# Fitting an antibody to a bacterial sorting domain

How does an antibody grip a surface where greasy side chains lie right beside positive charges? Leucine, isoleucine and methionine favor being covered and kept from water, while lysine's charged tip needs either water or a polar partner. The secretion system C-terminal sorting domain-containing protein, a bacterial target, presents both demands on one small face of strands and loops.

The target sequence is: MSGIKVYPNPAQTQFTVTGITENSNITVTDMMGKVVYQTTSTTANQIQINATNWAKGLYIVQVKGNQSSTALKIIKK

The starting antibody Fv is: VH: EVQLVESGGGLVQPGGSLRLSCAASGFTLYKYLIHWVRQAPGKGLEWLGEILPRFGLTDYADSVKGRFTISADTSKNTAYLQMNSLRAEDTAVYYCARSNLESDDMPLDYWGQGTLVTVSS VL: DIQMTQSPSSLSASVGDRVTITCRASQDADGDVAWYQQKPGKAPKLLIYSVDTLESGVPSRFSGSGSGTDFTLTISSLQPEDFATYYCQQADPTPITFGQGTKVEIK

The two are predicted to dock like this:
Amino acid sequence: MSGIKVYPNPAQTQFTVTGITENSNITVTDMMGKVVYQTTSTTANQIQINATNWAKGLYIVQVKGNQSSTALKIIKK
Amino acid sequence: EVQLVESGGGLVQPGGSLRLSCAASGFTLYKYLIHWVRQAPGKGLEWLGEILPRFGLTDYADSVKGRFTISADTSKNTAYLQMNSLRAEDTAVYYCARSNLESDDMPLDYWGQGTLVTVSS
Amino acid sequence: DIQMTQSPSSLSASVGDRVTITCRASQDADGDVAWYQQKPGKAPKLLIYSVDTLESGVPSRFSGSGSGTDFTLTISSLQPEDFATYYCQQADPTPITFGQGTKVEIK
Repeated sequence: MSGIKVYPNPAQTQFTVTGITENSNITVTDMMGKVVYQTTSTTANQIQINATNWAKGLYIVQVKGNQSSTALKIIKK
Repeated sequence: EVQLVESGGGLVQPGGSLRLSCAASGFTLYKYLIHWVRQAPGKGLEWLGEILPRFGLTDYADSVKGRFTISADTSKNTAYLQMNSLRAEDTAVYYCARSNLESDDMPLDYWGQGTLVTVSS
Repeated sequence: DIQMTQSPSSLSASVGDRVTITCRASQDADGDVAWYQQKPGKAPKLLIYSVDTLESGVPSRFSGSGSGTDFTLTISSLQPEDFATYYCQQADPTPITFGQGTKVEIK
């Protein structure tokens, strides 16, 4: 199992991605494929993402490290 | 018209395998969250798992994890349930259903009519 | 995981009766509760989602209510076509779970 998780799910205003490693690329896209958030982790094992202005619906969180890639769904309420 | 049609059910012996199909029409299955739900004779509904074909994302109920696999073929607008290591308690009518992604809570707005799987010696 | 417990398991009623079915979630499921109707030999049919929103084409005699852990489906005046089994459901987070069902039978 990957150690990467998101909570809360569903999210209201923000959510946290945990279990990320240094130099992970984190991208969140909507169901149309539009990127709504993107960053590269430098040292943290978690990151909090502000979703306040996102439309309600389903989003995909992709976490790409040097040798691994994980995708998770999250629902914005 | 949105429709889901399950097929592939039948009689299979314990330990056997069976692949069910869920053919979609009236919408592009690729863009939707598709679920498998079963109902044993005289019993309630049991969610088995889901697939979001666009992203290849699956999730499974613990009761079937490791034995069942959900997949989709976008060129055929069809989802599949591969069932392995079948047991008598897997005897049920198997439904596919889709989530309405335009609603916040994504209810199961369309269901197929089901296909019967009987696991018996 | 959230477990959904329905009551009663079955009930007998006459045409015209007011019928109430309850569903209790093991933890807060506010906003994510749906109700389904199933007739023998048929697939379930969505009636209500988001606790209290009627699906298109569903008669207004059906209504939903509740919050937190306690949810209710009400049929204000039972019709002959309403004799069926009813299921509540929570959808998020996965796994999706259903109540065990409530069979509404003719008296």

Residues are numbered sequentially along each chain, not by a standard antibody scheme. All structures and effects here come from comparing computed models, and none has been measured.

At the outset, heavy-chain L52, F55 and L57 of CDR-H2 cover the target's M31, I60 and A71, while heavy-chain M106 of CDR-H3 lies against its L58 and I75. Heavy-chain E50 forms a salt bridge with target K73, and light-chain D32 with target K77. Each round alters the template, the best design so far, and is judged against it.

## The heavy-chain loops over the hydrophobic patch

Round 1: what does heavy-chain L101->W do in CDR-H3?

Prediction: the change is neutral for binding. Leucine only grazes target M31 and L58, whereas tryptophan settles against M31 and M32. A broad ring suits flexible methionines, but covering more of this loop brings no evident benefit, and the template keeps leucine.

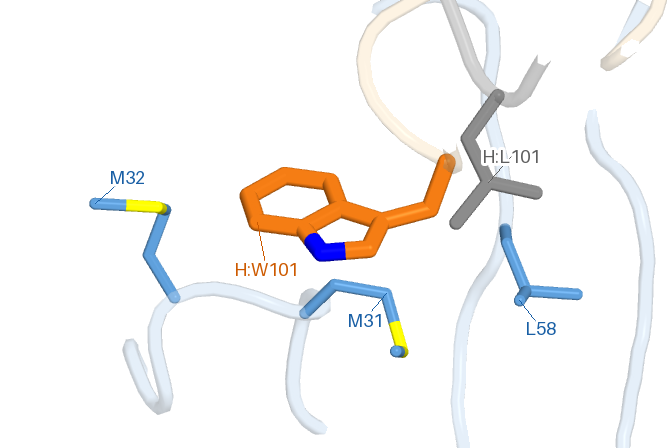
Heavy-chain L101->W beside target M31, M32 and L58, with the old side chain gray, the new one orange and target residues blue. The close-ups each come from a single predicted structure, whose polar contacts are dashed; only those that persist from model to model count as bonds in the text.

Round 2: how does heavy-chain F55->I fare in CDR-H2?

Prediction: affinity is essentially unchanged. Phenylalanine reaches target M31 and I60, and isoleucine keeps only I60. Heavy-chain R54 also loses its hydrogen bond to the M31 backbone, but heavy-chain L33 and L57 pick up target L58 and K73, respectively, which may compensate. F55 stays.

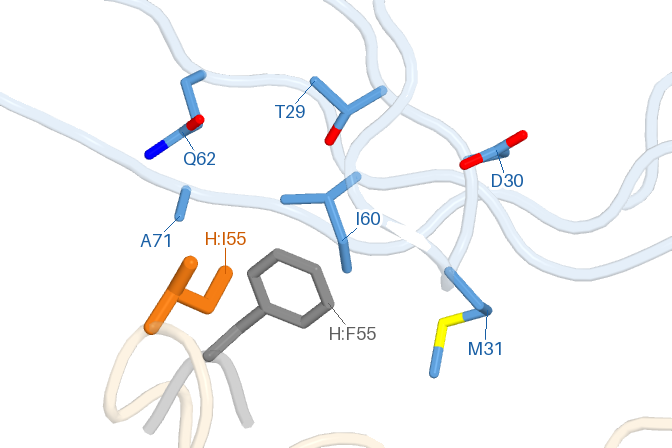
Heavy-chain F55->I with target M31, I60 and nearby residues.

Round 3: what happens with heavy-chain D104->I/M106->Q, both in CDR-H3?

Prediction: affinity increases, and the pair enters the template. D104 lies against target K56 and K77, with a backbone hydrogen bond to K77; isoleucine instead meets G57 and I75. At 106, glutamine keeps methionine's contact with target L58, gives up I75 and hydrogen-bonds to K73. Heavy-chain F55 also gains target T29, and light-chain D30 makes a backbone hydrogen bond to K77.

The swap plausibly sorts the chemistry better, placing hydrocarbon by an isoleucine and an amide by a lysine. Because the changes arrive together, neither can claim the gain alone.

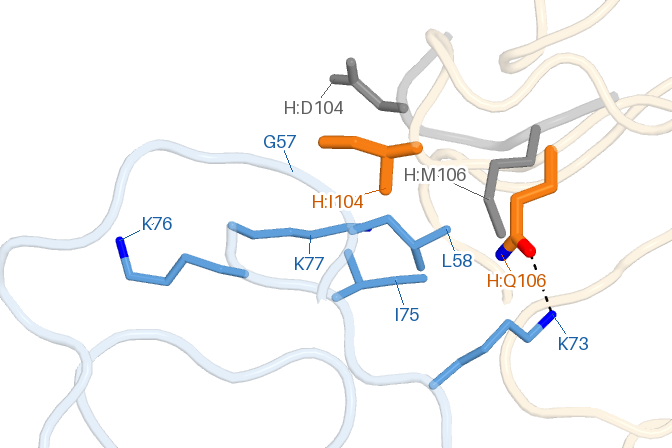
Heavy-chain D104->I/M106->Q near target G57, L58, K73 and I75, with the old binder laid onto the new pose.

Round 4: what is the effect of heavy-chain L57->Y in CDR-H2?

Prediction: a large gain in affinity, and Y57 is carried forward. Leucine already touches target A71, L72 and K73. Tyrosine holds these and extends to I60 on the neighboring strand. Meanwhile, heavy-chain L52 gains contact with target M31, and light-chain D30 forms a salt bridge with K77. The likely advantage is a flat side chain long enough to span both strands, with a polar end that tolerates water.

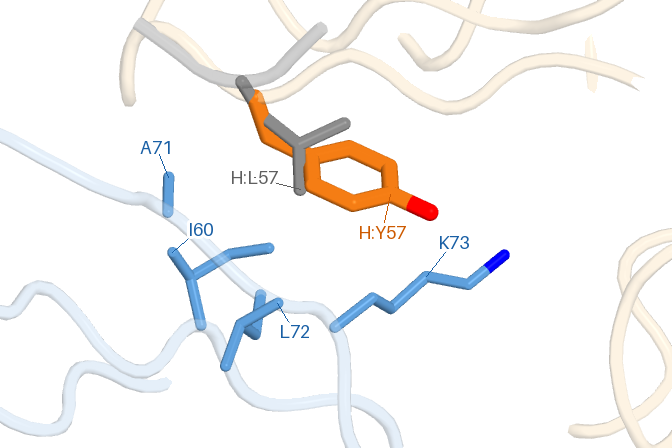
Heavy-chain L57->Y with target I60, A71, L72 and K73.

## CDR-H2 and the surrounding loops

Round 5: what follows from heavy-chain Y57->V together with light-chain D92->Q in CDR-L3?

Prediction: the design binds much more weakly, so the template stands. Valine retains target I60, A71 and L72 but falls short of K73. Light-chain Q92 stays against target P10 and adds I75, yet a neutral amide cannot keep aspartate's salt bridge to K77. Heavy-chain F55 also shifts from target T29 and Q62 toward M31. Lost coverage and lost charge pairing could both contribute.

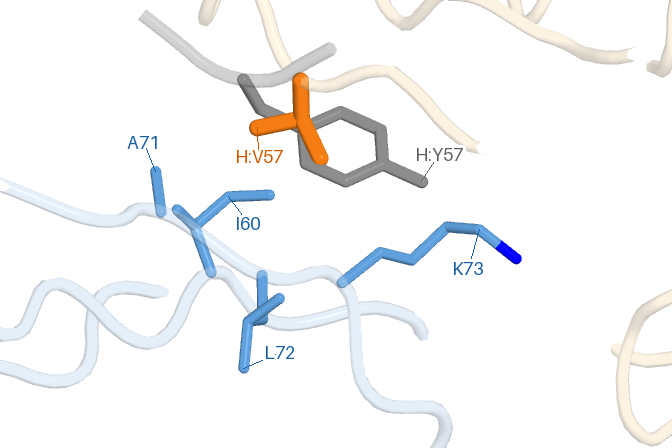
Heavy-chain Y57->V with target I60, A71, L72 and K73.

Round 6: what does heavy-chain L33->F do in CDR-H1?

Prediction: no clear gain or loss, and L33 remains. Leucine just brushes target K73, while phenylalanine presses against M31, L58 and K73. The salt bridge from light-chain D30 to target K77 disappears, perhaps offsetting the extra packing. A residue that touches more does not necessarily improve the whole interface.

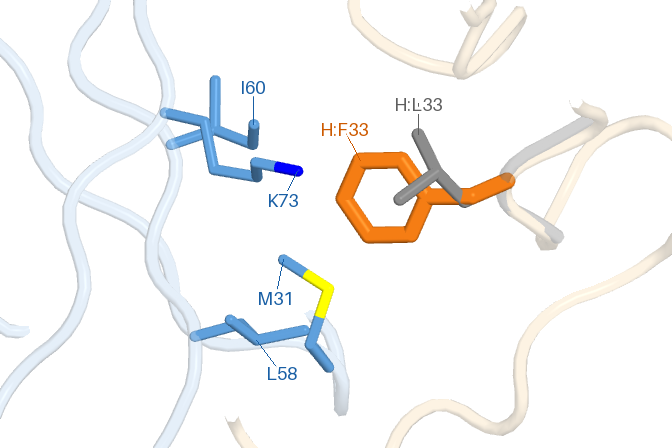
Heavy-chain L33->F with target M31, L58, I60 and K73.

Round 7: how does heavy-chain E102->L in CDR-H3 affect binding?

Prediction: the effect is neutral. Neither side chain makes a lasting contact with the target in this template. Trading a charge for hydrocarbon probably offers little when there is no surface to bury it against. E102 is retained.

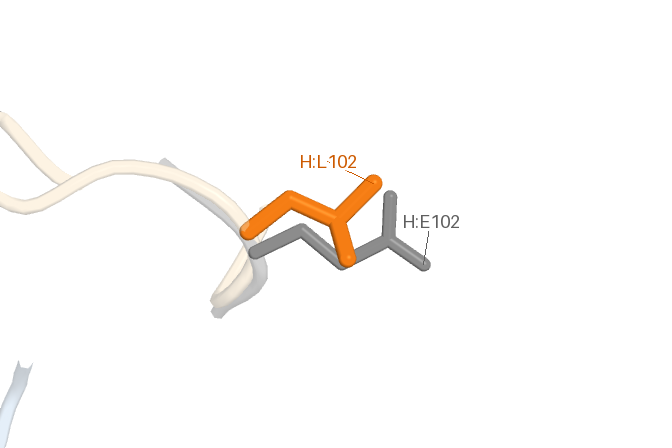
Heavy-chain E102->L, with no target residue close enough to draw.

Round 8: what comes of light-chain P93->T in CDR-L3?

Prediction: affinity holds level, and the proline stays. It skims target N9, and threonine skims N9 and P10. The new hydroxyl could form a hydrogen bond, but none appears with this loop.

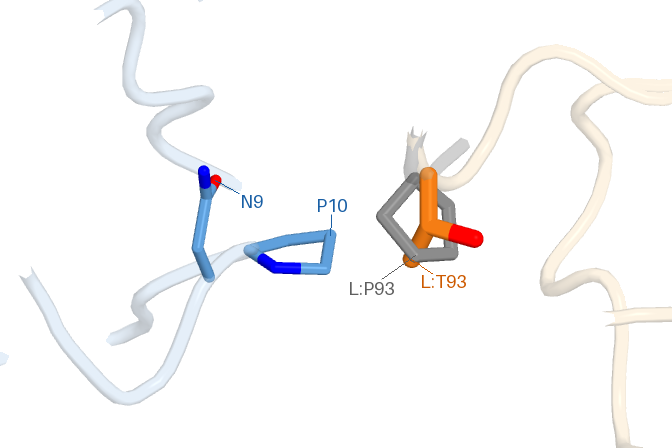
Light-chain P93->T beside target N9 and P10.

Round 9: what happens with heavy-chain R54->L/Y57->F in CDR-H2?

Prediction: affinity decreases sharply, and the pair is set aside. R54 lightly touches target M31, M32 and G33, and leucine reaches only M31. Phenylalanine preserves tyrosine's contacts with target I60, A71, L72 and K73, while heavy-chain F55 loses its backbone hydrogen bond to Q62.

These modest differences do not fully explain so large a drop. Both changes remove polar groups, and either could be responsible, so this round cannot establish that tyrosine's hydroxyl is needed.

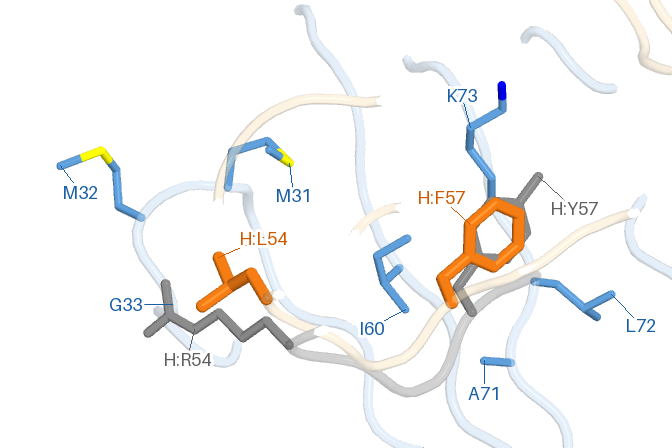
Heavy-chain R54->L/Y57->F with target M31 to G33, I60 and A71 to K73.

Round 10: what does heavy-chain L52->I do in CDR-H2?

Prediction: the change weakens binding, and L52 is kept. Leucine rests against target M31 and I60, whereas isoleucine makes only glancing contact with I60 and K73. Heavy-chain F55 trades target T29 and Q62 for M31, and heavy-chain R54 gains hydrogen bonds to the M31 and M32 backbone without rescuing the result. Isoleucine has the same atoms as leucine but branches nearer the backbone, which suggests that shape matters here as well as hydrophobicity.

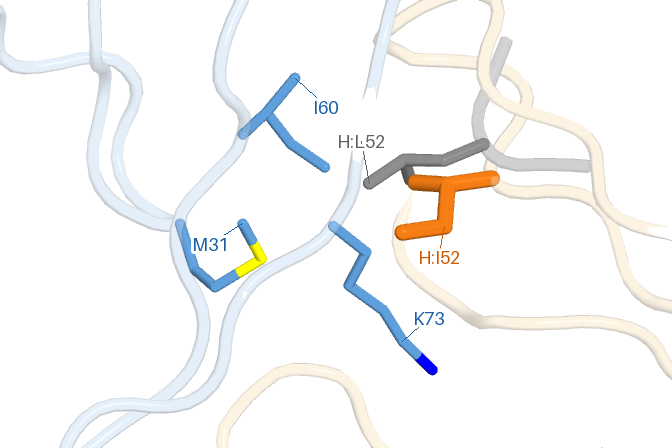
Heavy-chain L52->I with target M31, I60 and K73.

Round 11: how does heavy-chain F55->L/Y57->V fare in CDR-H2?

Prediction: a large loss of affinity, so both rings stay. F55 covers target T29, I60 and Q62 and makes a backbone hydrogen bond to Q62; leucine keeps only I60. Valine at 57 holds target I60 and A71 but releases L72 and K73. The smaller pair seems to leave too much of the sheet uncovered. Since F55->I is neutral in the starting design, position 57 is the likelier cause, though this round does not separate the two.

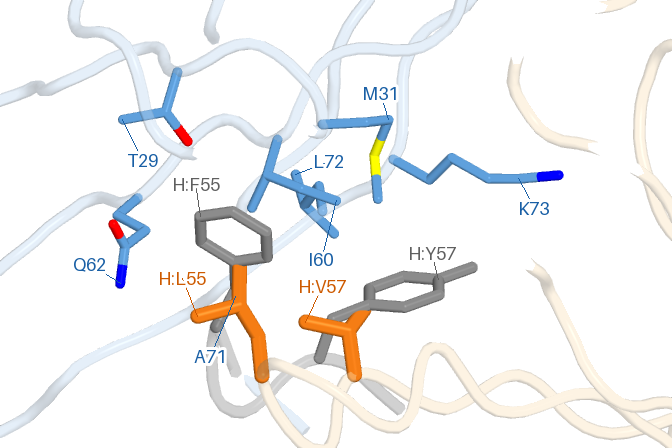
Heavy-chain F55->L/Y57->V with target T29, I60, Q62 and A71 to K73.

## The light chain and CDR-H3

Round 12: what is the effect of light-chain E55->Q in CDR-L2?

Prediction: binding is essentially unaffected. Neither glutamate nor glutamine engages the target consistently, so removing this charge breaks no salt bridge with it. The template keeps E55.

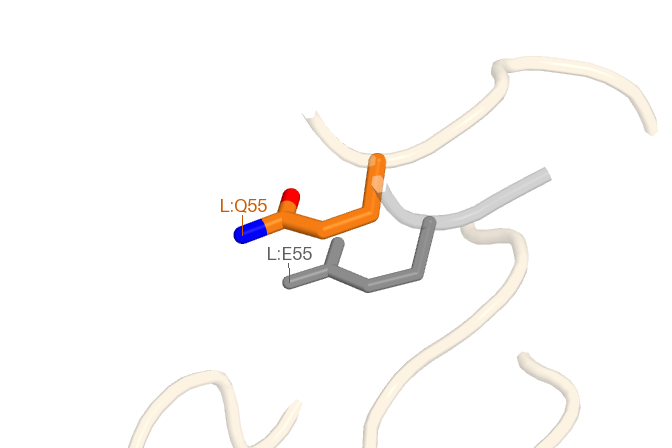
Light-chain E55->Q, with no target residue within drawing range.

Round 13: what happens with heavy-chain L101->P in CDR-H3?

Prediction: the design binds more tightly and becomes the template. Both leucine and proline contact target M31, so the differences lie around them. Heavy-chain F55 and E102 now meet M31 too, and heavy-chain R54 hydrogen-bonds to its backbone. In exchange, F55 loses its packing against target Q62, and heavy-chain I104 leaves I75 and K77.

Proline restricts the backbone and may hold the loop in a shape that helps enclose M31. That reading also fits round 1, where added bulk alone brings no predicted gain.

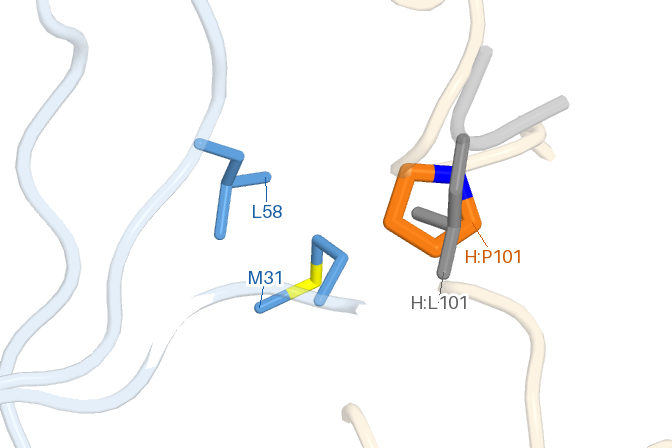
Heavy-chain L101->P beside target M31 and L58.

Round 14: what does light-chain P93->T do in this template?

Prediction: the change is neutral again. Proline now sits against target N9, while threonine has only faint contact with N9 and P10. Loosening this contact appears to cost little, and P93 remains.

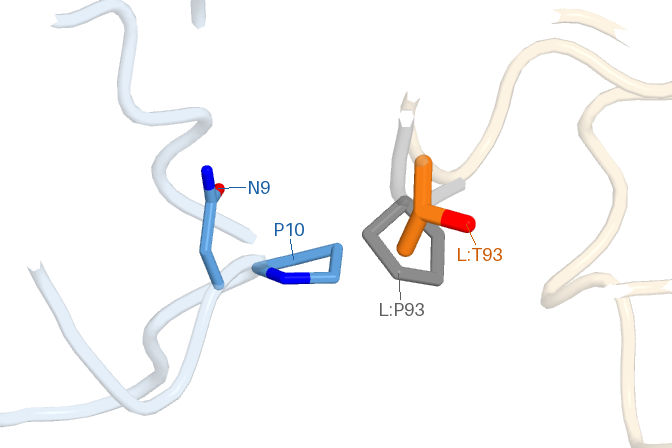
Light-chain P93->T with target N9 and P10.

Round 15: what about light-chain P93->T/T94->V in CDR-L3?

Prediction: affinity stays about the same, and neither change is adopted. T93 again replaces proline's contact with target N9 by a light touch on N9 and P10. At 94, threonine and the similarly shaped valine both just reach target K73, probably too loosely for a hydroxyl or methyl group to matter.

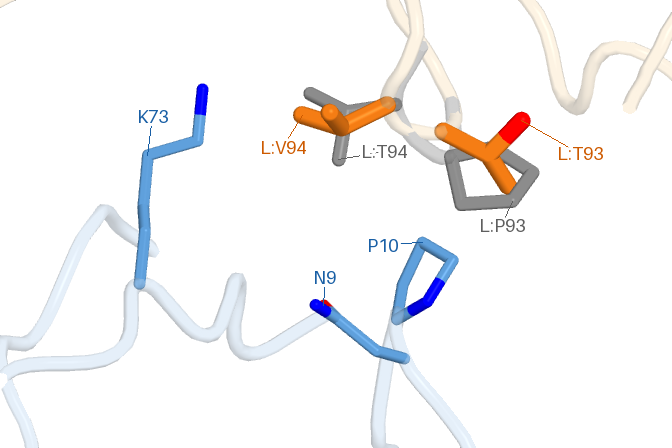
Light-chain P93->T/T94->V near target N9, P10 and K73.

## CDR-H2 against the strands

Round 16: how does heavy-chain L52->S affect binding?

Prediction: the change is strongly deleterious, and leucine stays. Its contacts with target M31 and I60 vanish, and serine finds no stable replacement. A short polar side chain probably leaves a gap against these nonpolar residues. Together with the smaller predicted loss for isoleucine, this suggests the position needs both hydrocarbon and the reach to deliver it.

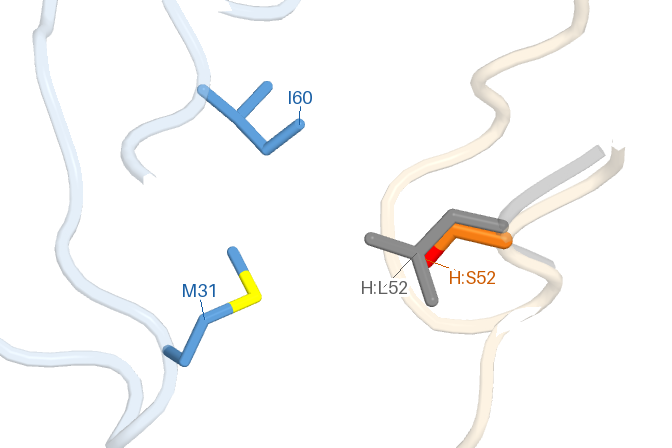
Heavy-chain L52->S with target M31 and I60.

Round 17: what does heavy-chain Y57->S do?

Prediction: affinity decreases, so Y57 is retained. Serine keeps target A71 and L72 but loses I60 and K73, and the antibody shifts on the target. Heavy-chain L52 leaves M31 and I60, and heavy-chain F55 leaves T29.

The shifted pose brings new contacts, including a backbone hydrogen bond between heavy-chain T58 and target A71 and a salt bridge between heavy-chain D62 and target K5. These may soften the loss. Tyrosine appears to help seat the whole loop, something a hydroxyl without the ring cannot do.

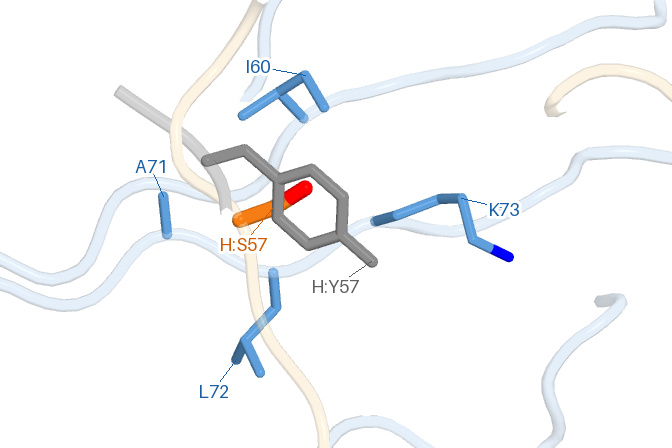
Heavy-chain Y57->S with target I60, A71, L72 and K73.

## What this target wants

The best design carries heavy-chain L57->Y/L101->P/D104->I/M106->Q and an unchanged light chain. It is predicted to bind much more tightly than the starting antibody, with a confidently modelled interface.

Its sequence is: VH: EVQLVESGGGLVQPGGSLRLSCAASGFTLYKYLIHWVRQAPGKGLEWLGEILPRFGYTDYADSVKGRFTISADTSKNTAYLQMNSLRAEDTAVYYCARSNPESIDQPLDYWGQGTLVTVSS VL: DIQMTQSPSSLSASVGDRVTITCRASQDADGDVAWYQQKPGKAPKLLIYSVDTLESGVPSRFSGSGSGTDFTLTISSLQPEDFATYYCQQADPTPITFGQGTKVEIK

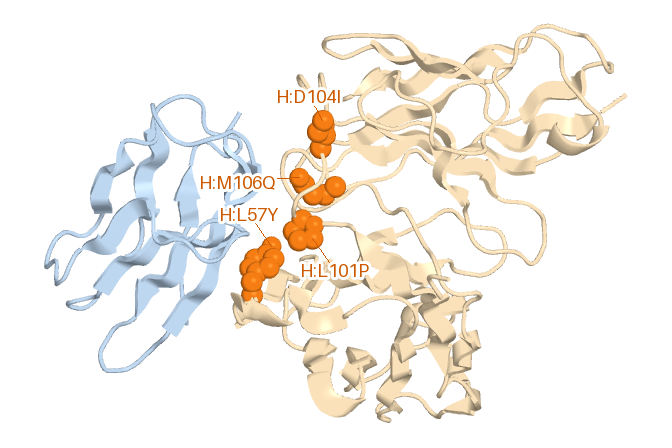
The final complex, with the target pale blue, the binder pale orange and side chains that differ from the start as orange spheres.

The predictions favor close-fitting cover over target M31, I60 and the A71 to K73 strand. Heavy-chain 52 does best as leucine, bridging M31 and I60, and heavy-chain 57 as tyrosine, spanning the strands. Heavy-chain F55 extends that cover to T29, although isoleucine is tolerated there in the starting design.

In CDR-H3, they favor proline at heavy-chain 101, beside target M31, and the I104/Q106 pair. Q106 ends up against target L58, while I104 makes no prominent final contact, so its own role is uncertain.

The target's lysines have acidic partners in the favored model: heavy-chain E50 for K73, and heavy-chain D105 and light-chain D92 for K77. None is tested alone, but keeping them is the cautious choice.

The models argue against shortening heavy-chain 52 or 57, moving the branch point at 52, or removing the polar groups of R54 and Y57 together. They show no advantage for extra bulk at heavy-chain 33 or 101, or for the changes tried at the loosely engaged edges.